A tyrosine in a loop near the C-terminus is the most distinctive residue of this site on the small ribosomal subunit protein bS18 from Streptomycetaceae. The binder is an antibody Fv. All structures and binding outcomes here are computed, with no measurement behind them.

Target: MPRKPDTKTGRKPDRKTGRSPAKDRANPLDRAGVEYIDYKDTDLLRKFLSDRGKIRSRRVTRVTAQQQRRLSRAIKNAREMALLPYGSR

Starting design: VH: QVQLQQSGPELVRPGVSVKISCKGSGYTFTSNSLHWVKQSHAESLEWIGVIAPRLLPTNYNQKFKDKATMTVDISSSTAYLELARLTSEDSAIYYCARRDEDTTAFDYWGQGTLVTVSS VL: DIVMTQTPKFLLVSAGDKVTITCKASQSVYIFLTWYQQKPGQSPKLLIYYASNRYAGVPDRFTGSGYGTDFTFTISTVQAEDLAVYFCQQTLYLPWTFGGGTKVEIK

Backbone model:
Amino acid sequence: MPRKPDTKTGRKPDRKTGRSPAKDRANPLDRAGVEYIDYKDTDLLRKFLSDRGKIRSRRVTRVTAQQQRRLSRAIKNAREMALLPYGSR
Amino acid sequence: QVQLQQSGPELVRPGVSVKISCKGSGYTFTSNSLHWVKQSHAESLEWIGVIAPRLLPTNYNQKFKDKATMTVDISSSTAYLELARLTSEDSAIYYCARRDEDTTAFDYWGQGTLVTVSS
Amino acid sequence: DIVMTQTPKFLLVSAGDKVTITCKASQSVYIFLTWYQQKPGQSPKLLIYYASNRYAGVPDRFTGSGYGTDFTFTISTVQAEDLAVYFCQQTLYLPWTFGGGTKVEIK
Repeated sequence: MPRKPDTKTGRKPDRKTGRSPAKDRANPLDRAGVEYIDYKDTDLLRKFLSDRGKIRSRRVTRVTAQQQRRLSRAIKNAREMALLPYGSR
Repeated sequence: QVQLQQSGPELVRPGVSVKISCKGSGYTFTSNSLHWVKQSHAESLEWIGVIAPRLLPTNYNQKFKDKATMTVDISSSTAYLELARLTSEDSAIYYCARRDEDTTAFDYWGQGTLVTVSS
Repeated sequence: DIVMTQTPKFLLVSAGDKVTITCKASQSVYIFLTWYQQKPGQSPKLLIYYASNRYAGVPDRFTGSGYGTDFTFTISTVQAEDLAVYFCQQTLYLPWTFGGGTKVEIK
């Protein structure tokens, strides 16, 4: 039984007939196919922190409001477990 | 006047366990995570792990996960470190330390608990 | 594990000298580098956080700088009470790791 077929190996962006990927404004969670935001996935979560450890605003992250809330919750949990630093104030 | 007061020195024989306490005062005990640090000699500090006051589990340095057990008693504002199956390599000073959220650093440390494992 | 290489291991200096200690991380820790002072018989004491910020009450002769992998701690005019072991620590990746320490003695 197929779990999740990875069948579109030749799928290329078709810039001639549709919106370019740039019109999605590079939503990094959608591009990576992230549906669940795991607080233990620190490689992912660090992409949404500044160099000073602050959670980047939605203007910078380009994720949906719902995704931003899930990111913030995951980051809070990760900070409490010492997986990520707190932001500088 | 944040203070972390640790239990006194322990002199123990190999193979037994020891349980060290760290009582916090002068702040809301559950507002900060507590960490444990081992000092084997003057120039050797090792992070053992963190215990957070909320419902999340503890996090251990993999080196210590089979050696150390961290617990808390919130009602007494006291954290505990239990060291199992002691050997001479476990002889050290053990510190509890409070992590400050603004600095992401240990702003207050206990006075340290000396554990000596005699042969 | 991120290895924090701290140099030198030992300094013998005179009061008034400048002390410079370096700490090198085996991979980038951005700004998440902390400096502690441990005087004889005492617990470590926080001096510098986020690489360059002095903690409250820390004299301005203590400074830190750096970003990424290379960090520097300086005592501009060392005083007799600065006799201690100094440690760097990274707080970005678990396990959190300390440098090997630098013992500063005043002759």

Numbering runs sequentially along each chain, with H: for heavy, L: for light and no prefix for the target. That tyrosine is Y86, in a loop running from A82 to S88. The site also takes in helical R46 and R79 to M81, and a loop from D51 to G53. The starting design is the current lead at the outset.

H:R54K changes a CDR-H2 arginine that forms a salt bridge with E80 and lies near the like-charged K76. Following this edit, the target is predicted to be bound worse than by the current lead. No convincing arrangement of the complex emerges. Lysine keeps the charge, so arginine's reach or hydrogen-bonding geometry may matter in this background.

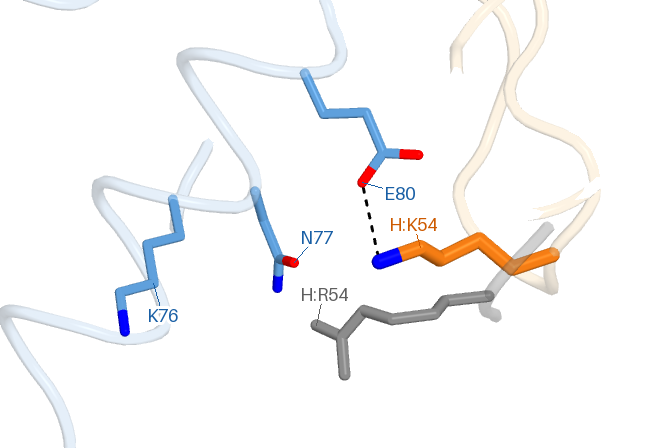
H:R54K beside K76, N77 and E80, with the old side chain gray, the new one orange and target residues blue, as in all the close-ups. In every panel, a dashed line is a polar contact in that particular model; the description keeps to bonds found in a majority of the models.

L:L94F replaces a CDR-L3 leucine resting against A82 and L83. In the model, this variant associates about as readily as the current lead and is not kept. The ring touches L83 but no longer A82, so the spot seems to tolerate a larger hydrophobe without rewarding it.

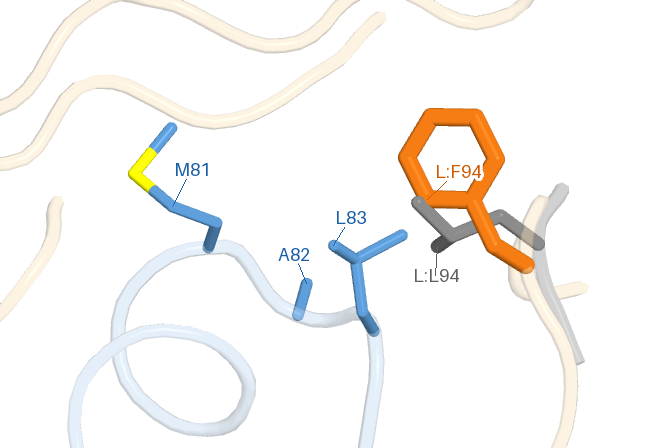
L:L94F with M81, A82 and L83.

L:F32R alters the CDR-L1 phenylalanine that lies against R52 and P85. Computationally, it binds unfavorably compared with the current lead. The complex cannot be placed with confidence. An aromatic face suits both proline and arginine, and the edit probably trades that packing for repulsion from R52.

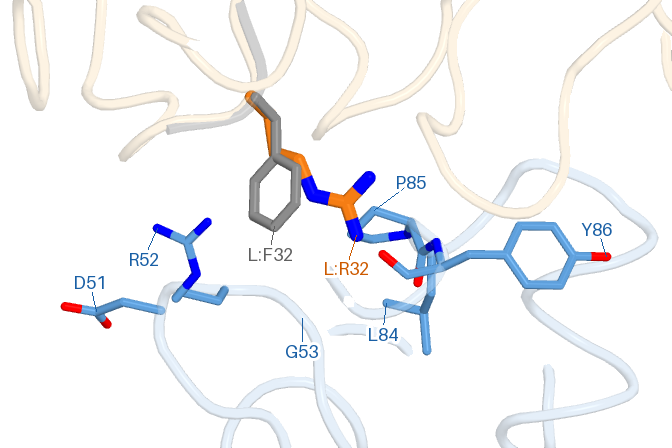
L:F32R, overlaid on the earlier design's pose, with D51, R52, G53, L84, P85 and Y86.

H:E101K reverses the charge of a CDR-H3 residue in contact with Y86. Predicted affinity improves, and this becomes the current lead. Lysine leans on Y86 just as glutamate did, so the contacts do not explain the gain, though an amine could interact favorably with the ring or with nearby E80.

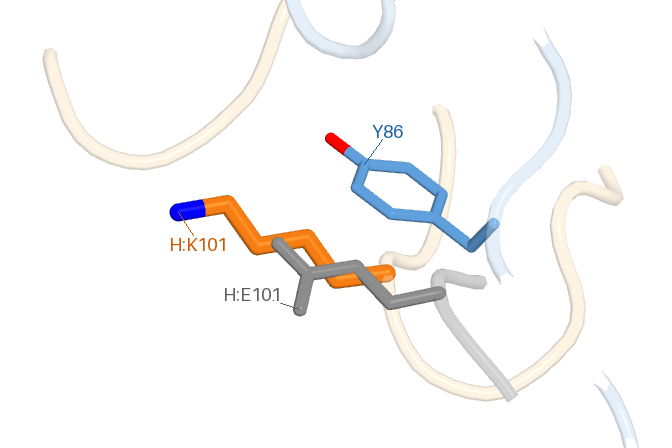
H:E101K next to Y86.

L:Y30K swaps out a CDR-L1 tyrosine that sits against D51. The variant is a keeper, predicted to bind better, and the current lead now carries H:E101K+L:Y30K. Lysine preserves the packing and adds a salt bridge to D51. That is the likely benefit, since the carboxylate now has an oppositely charged partner.

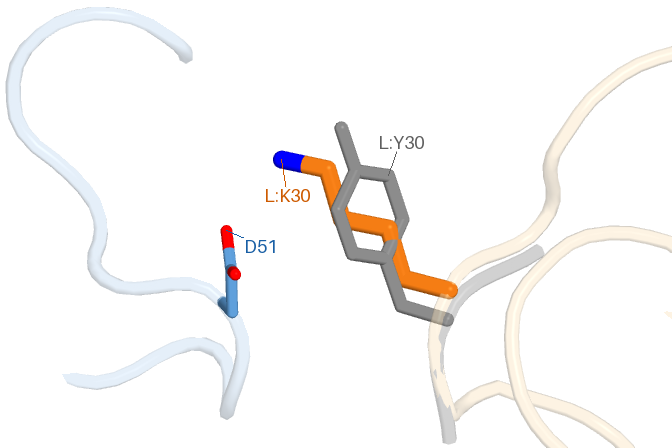
L:Y30K next to D51.

L:Y93V shortens the CDR-L3 side chain that lies along R46. With it, the modelled binder holds the target less firmly than the current lead does. Valine makes no lasting contact, presumably because it cannot reach the arginine. H:L56 picks up N77, but H:T104 loses its hydrogen bond to the Y86 backbone and L:K30 its packing against D51.

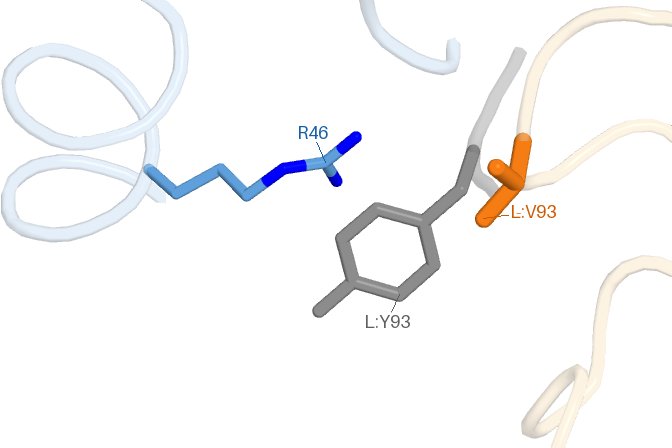
L:Y93V with R46.

L:L92F enlarges a CDR-L3 leucine whose side chain meets P85 and whose backbone hydrogen-bonds to R46. The target is expected to be bound worse than by the current lead. The hydrogen bond survives, but the ring settles against R46 instead of P85, suggesting that covering the proline is worth more.

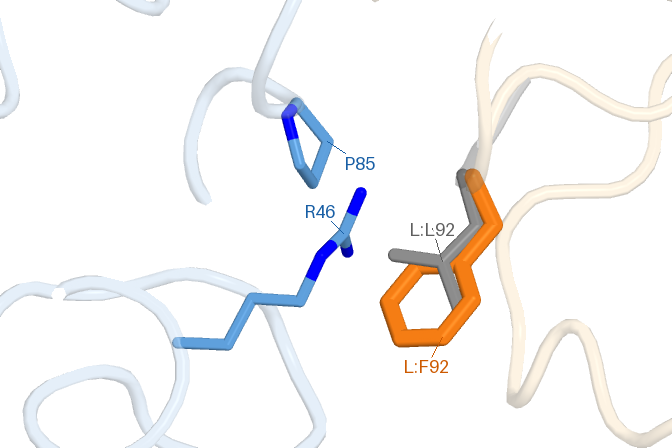
L:L92F with R46 and P85.

H:L55H changes a CDR-H2 leucine touching E80. The modelled variant associates about as readily as the current lead, which stays. Histidine finds no regular partner on the target, so the leucine's contact probably contributes little.

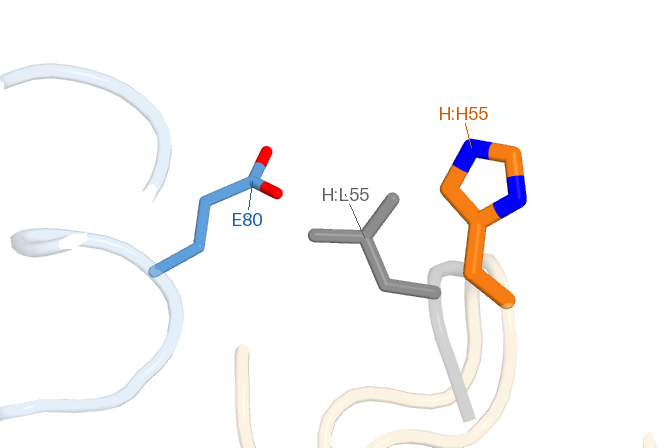
H:L55H near E80.

H:P57I replaces the CDR-H2 proline nestled against M81. By computation, it compares unfavorably with the current lead. Isoleucine still meets M81, but H:N59 loses its hydrogen bond to that residue's backbone, and H:V50 and H:R99 both come away from A82. The proline's compact, rigid ring may help seat the surrounding interface.

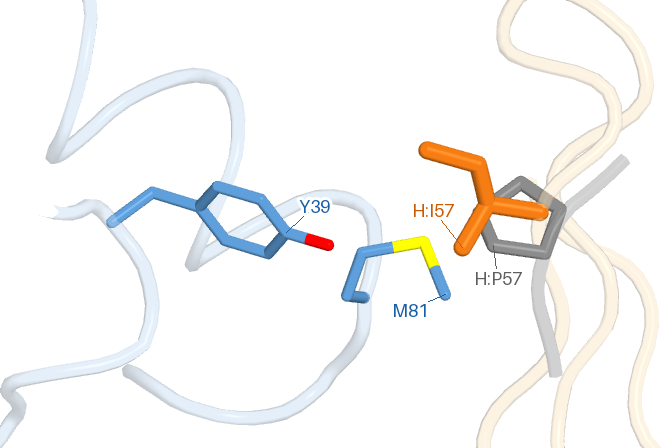
H:P57I with Y39 and M81.

H:S33T adds a methyl group to a CDR-H1 serine that only grazes E80. Predicted affinity falls below that of the current lead. Threonine makes fuller contact with E80, while H:T104 gains packing against Y86 but loses its hydrogen bond to that backbone. The added bulk may shift the target enough to cost a more useful interaction.

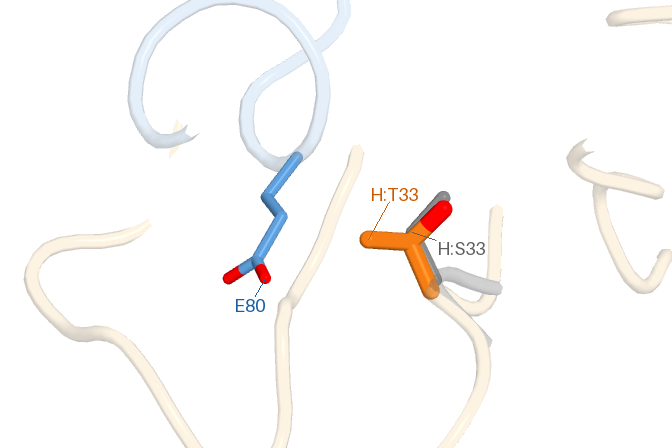
H:S33T beside E80.

H:V50F puts an aromatic ring in place of the CDR-H2 valine contacting A82. This variant is dropped, with binding predicted to be far worse than the current lead's. No reliable binding geometry is found. A82 also sits against H:R99, L:L94 and L:W96, so there is probably no room for a ring.

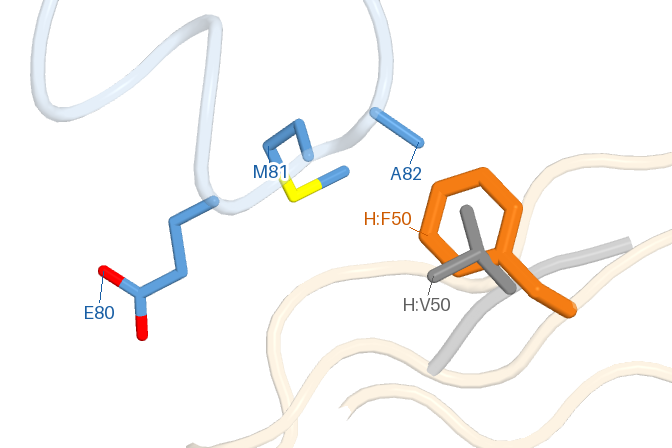
H:V50F with E80, M81 and A82.

H:T104D edits a CDR-H3 threonine that touches P85 and hydrogen-bonds to the Y86 backbone. The modelled binder holds the target far more firmly and becomes the current lead, H:E101K+H:T104D+L:Y30K. Aspartate keeps both interactions and adds packing against Y86, while H:R99 lets go of A82. These changes look modest for so large a gain. A carboxylate may be a stronger acceptor for the backbone NH, and may also suit this basic target.

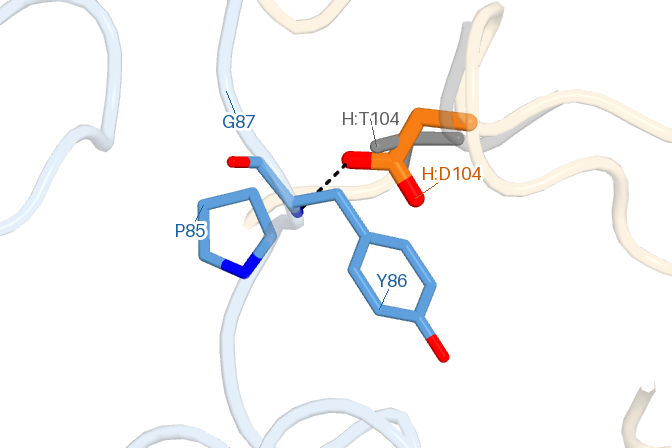
H:T104D with P85, Y86 and G87.

H:R54K returns in the new background, where the arginine merely brushes E80. This time the target is predicted to be bound about as well as by the current lead, and the edit is not kept. The new lysine has no persistent target contact, while H:K101 forms a salt bridge with E80. The arginine probably matters less now that its own salt bridge is gone.

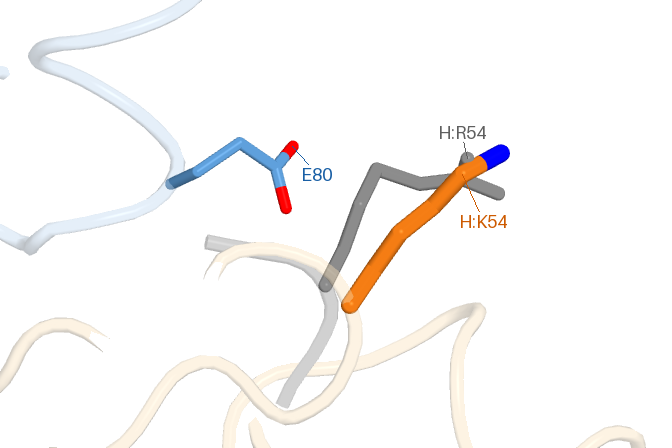
H:R54K near E80.

L:Y50E replaces a CDR-L2 tyrosine that covers G87 and S88 and hydrogen-bonds to the G87 backbone. In the prediction, the variant associates less readily than the current lead. Glutamate does not hold on to the target, and a new contact between H:N59 and M81 fails to compensate. A broad ring likely suits the exposed backbone at glycine better than a flexible acid does.

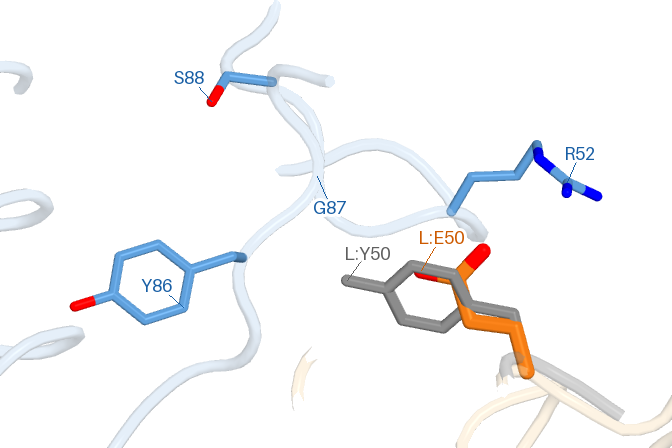
L:Y50E with R52, Y86, G87 and S88.

H:R99V removes a CDR-H3 arginine that hydrogen-bonds to the backbones of R79 and L84 and rests on Y86. Computationally, it binds comparably to the current lead, which is retained. Valine hardly reaches Y86, but H:S33 gains a hydrogen bond to the E80 backbone, H:A52 meets E80 and H:V50 meets M81. These contacts may offset the loss.

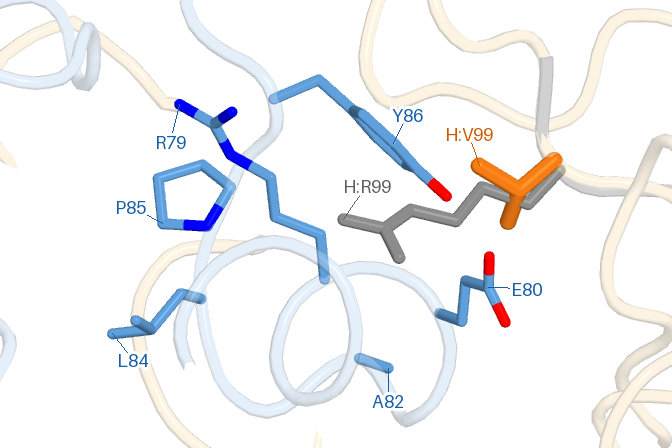
H:R99V with R79, E80, A82, L84, P85 and Y86.

L:L94I exchanges the leucine against A82 and L83 for its isomer. Predicted affinity is essentially unaltered, and the current lead stands. Isoleucine keeps both contacts, H:V50 and H:N59 gain packing against M81, and L:W96 hydrogen-bonds to the A82 backbone. The additions bring no clear benefit, and as with phenylalanine, the position seems tolerant of different hydrophobes.

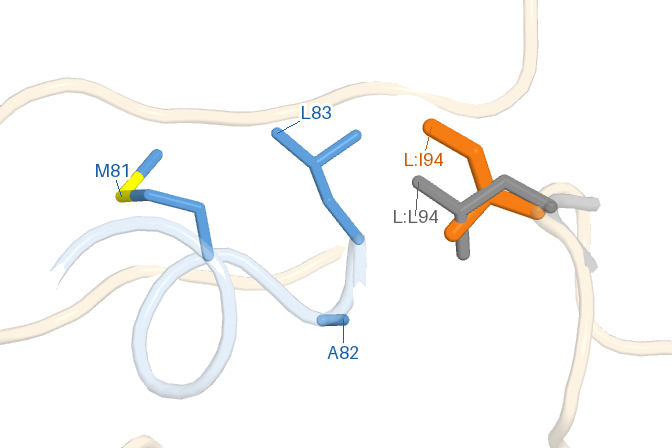
L:L94I with M81, A82 and L83.

The best design overall is H:E101K+H:T104D+L:Y30K, with a confidently modelled interface and predicted binding far better than that of the start.

Final design: VH: QVQLQQSGPELVRPGVSVKISCKGSGYTFTSNSLHWVKQSHAESLEWIGVIAPRLLPTNYNQKFKDKATMTVDISSSTAYLELARLTSEDSAIYYCARRDKDTDAFDYWGQGTLVTVSS VL: DIVMTQTPKFLLVSAGDKVTITCKASQSVKIFLTWYQQKPGQSPKLLIYYASNRYAGVPDRFTGSGYGTDFTFTISTVQAEDLAVYFCQQTLYLPWTFGGGTKVEIK

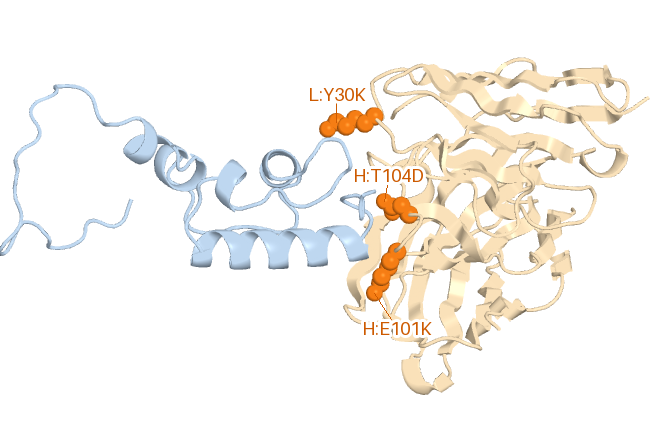
The whole final complex, with the target pale blue, the binder pale orange and side chains that differ from the start as orange spheres.

The predictions favor a binder that grips the target's C-terminal loop by both its side chains and its backbone. Around P85 and Y86, that means aspartate at H:104, lysine at H:101, leucine at L:92 and phenylalanine at L:32, with tyrosine at L:50 covering G87 and S88. Near the edges, they favor lysine at L:30 to pair with D51 and tyrosine at L:93 to lie along R46. At M81 and A82, the compact proline at H:57 and valine at H:50 are preferred. There is more latitude at L:94 among hydrophobes, and the substitutions tried at H:55 and H:99 make little difference, as does lysine at H:54 once the arginine no longer pairs with E80.

The models argue against extra bulk at H:50, H:33 or L:92, against a positive charge at L:32 facing R52, and against giving up the rings at L:50 and L:93. They also favor preserving the hydrogen bonds to the M81 and Y86 backbones, since losing either accompanies weaker predicted binding.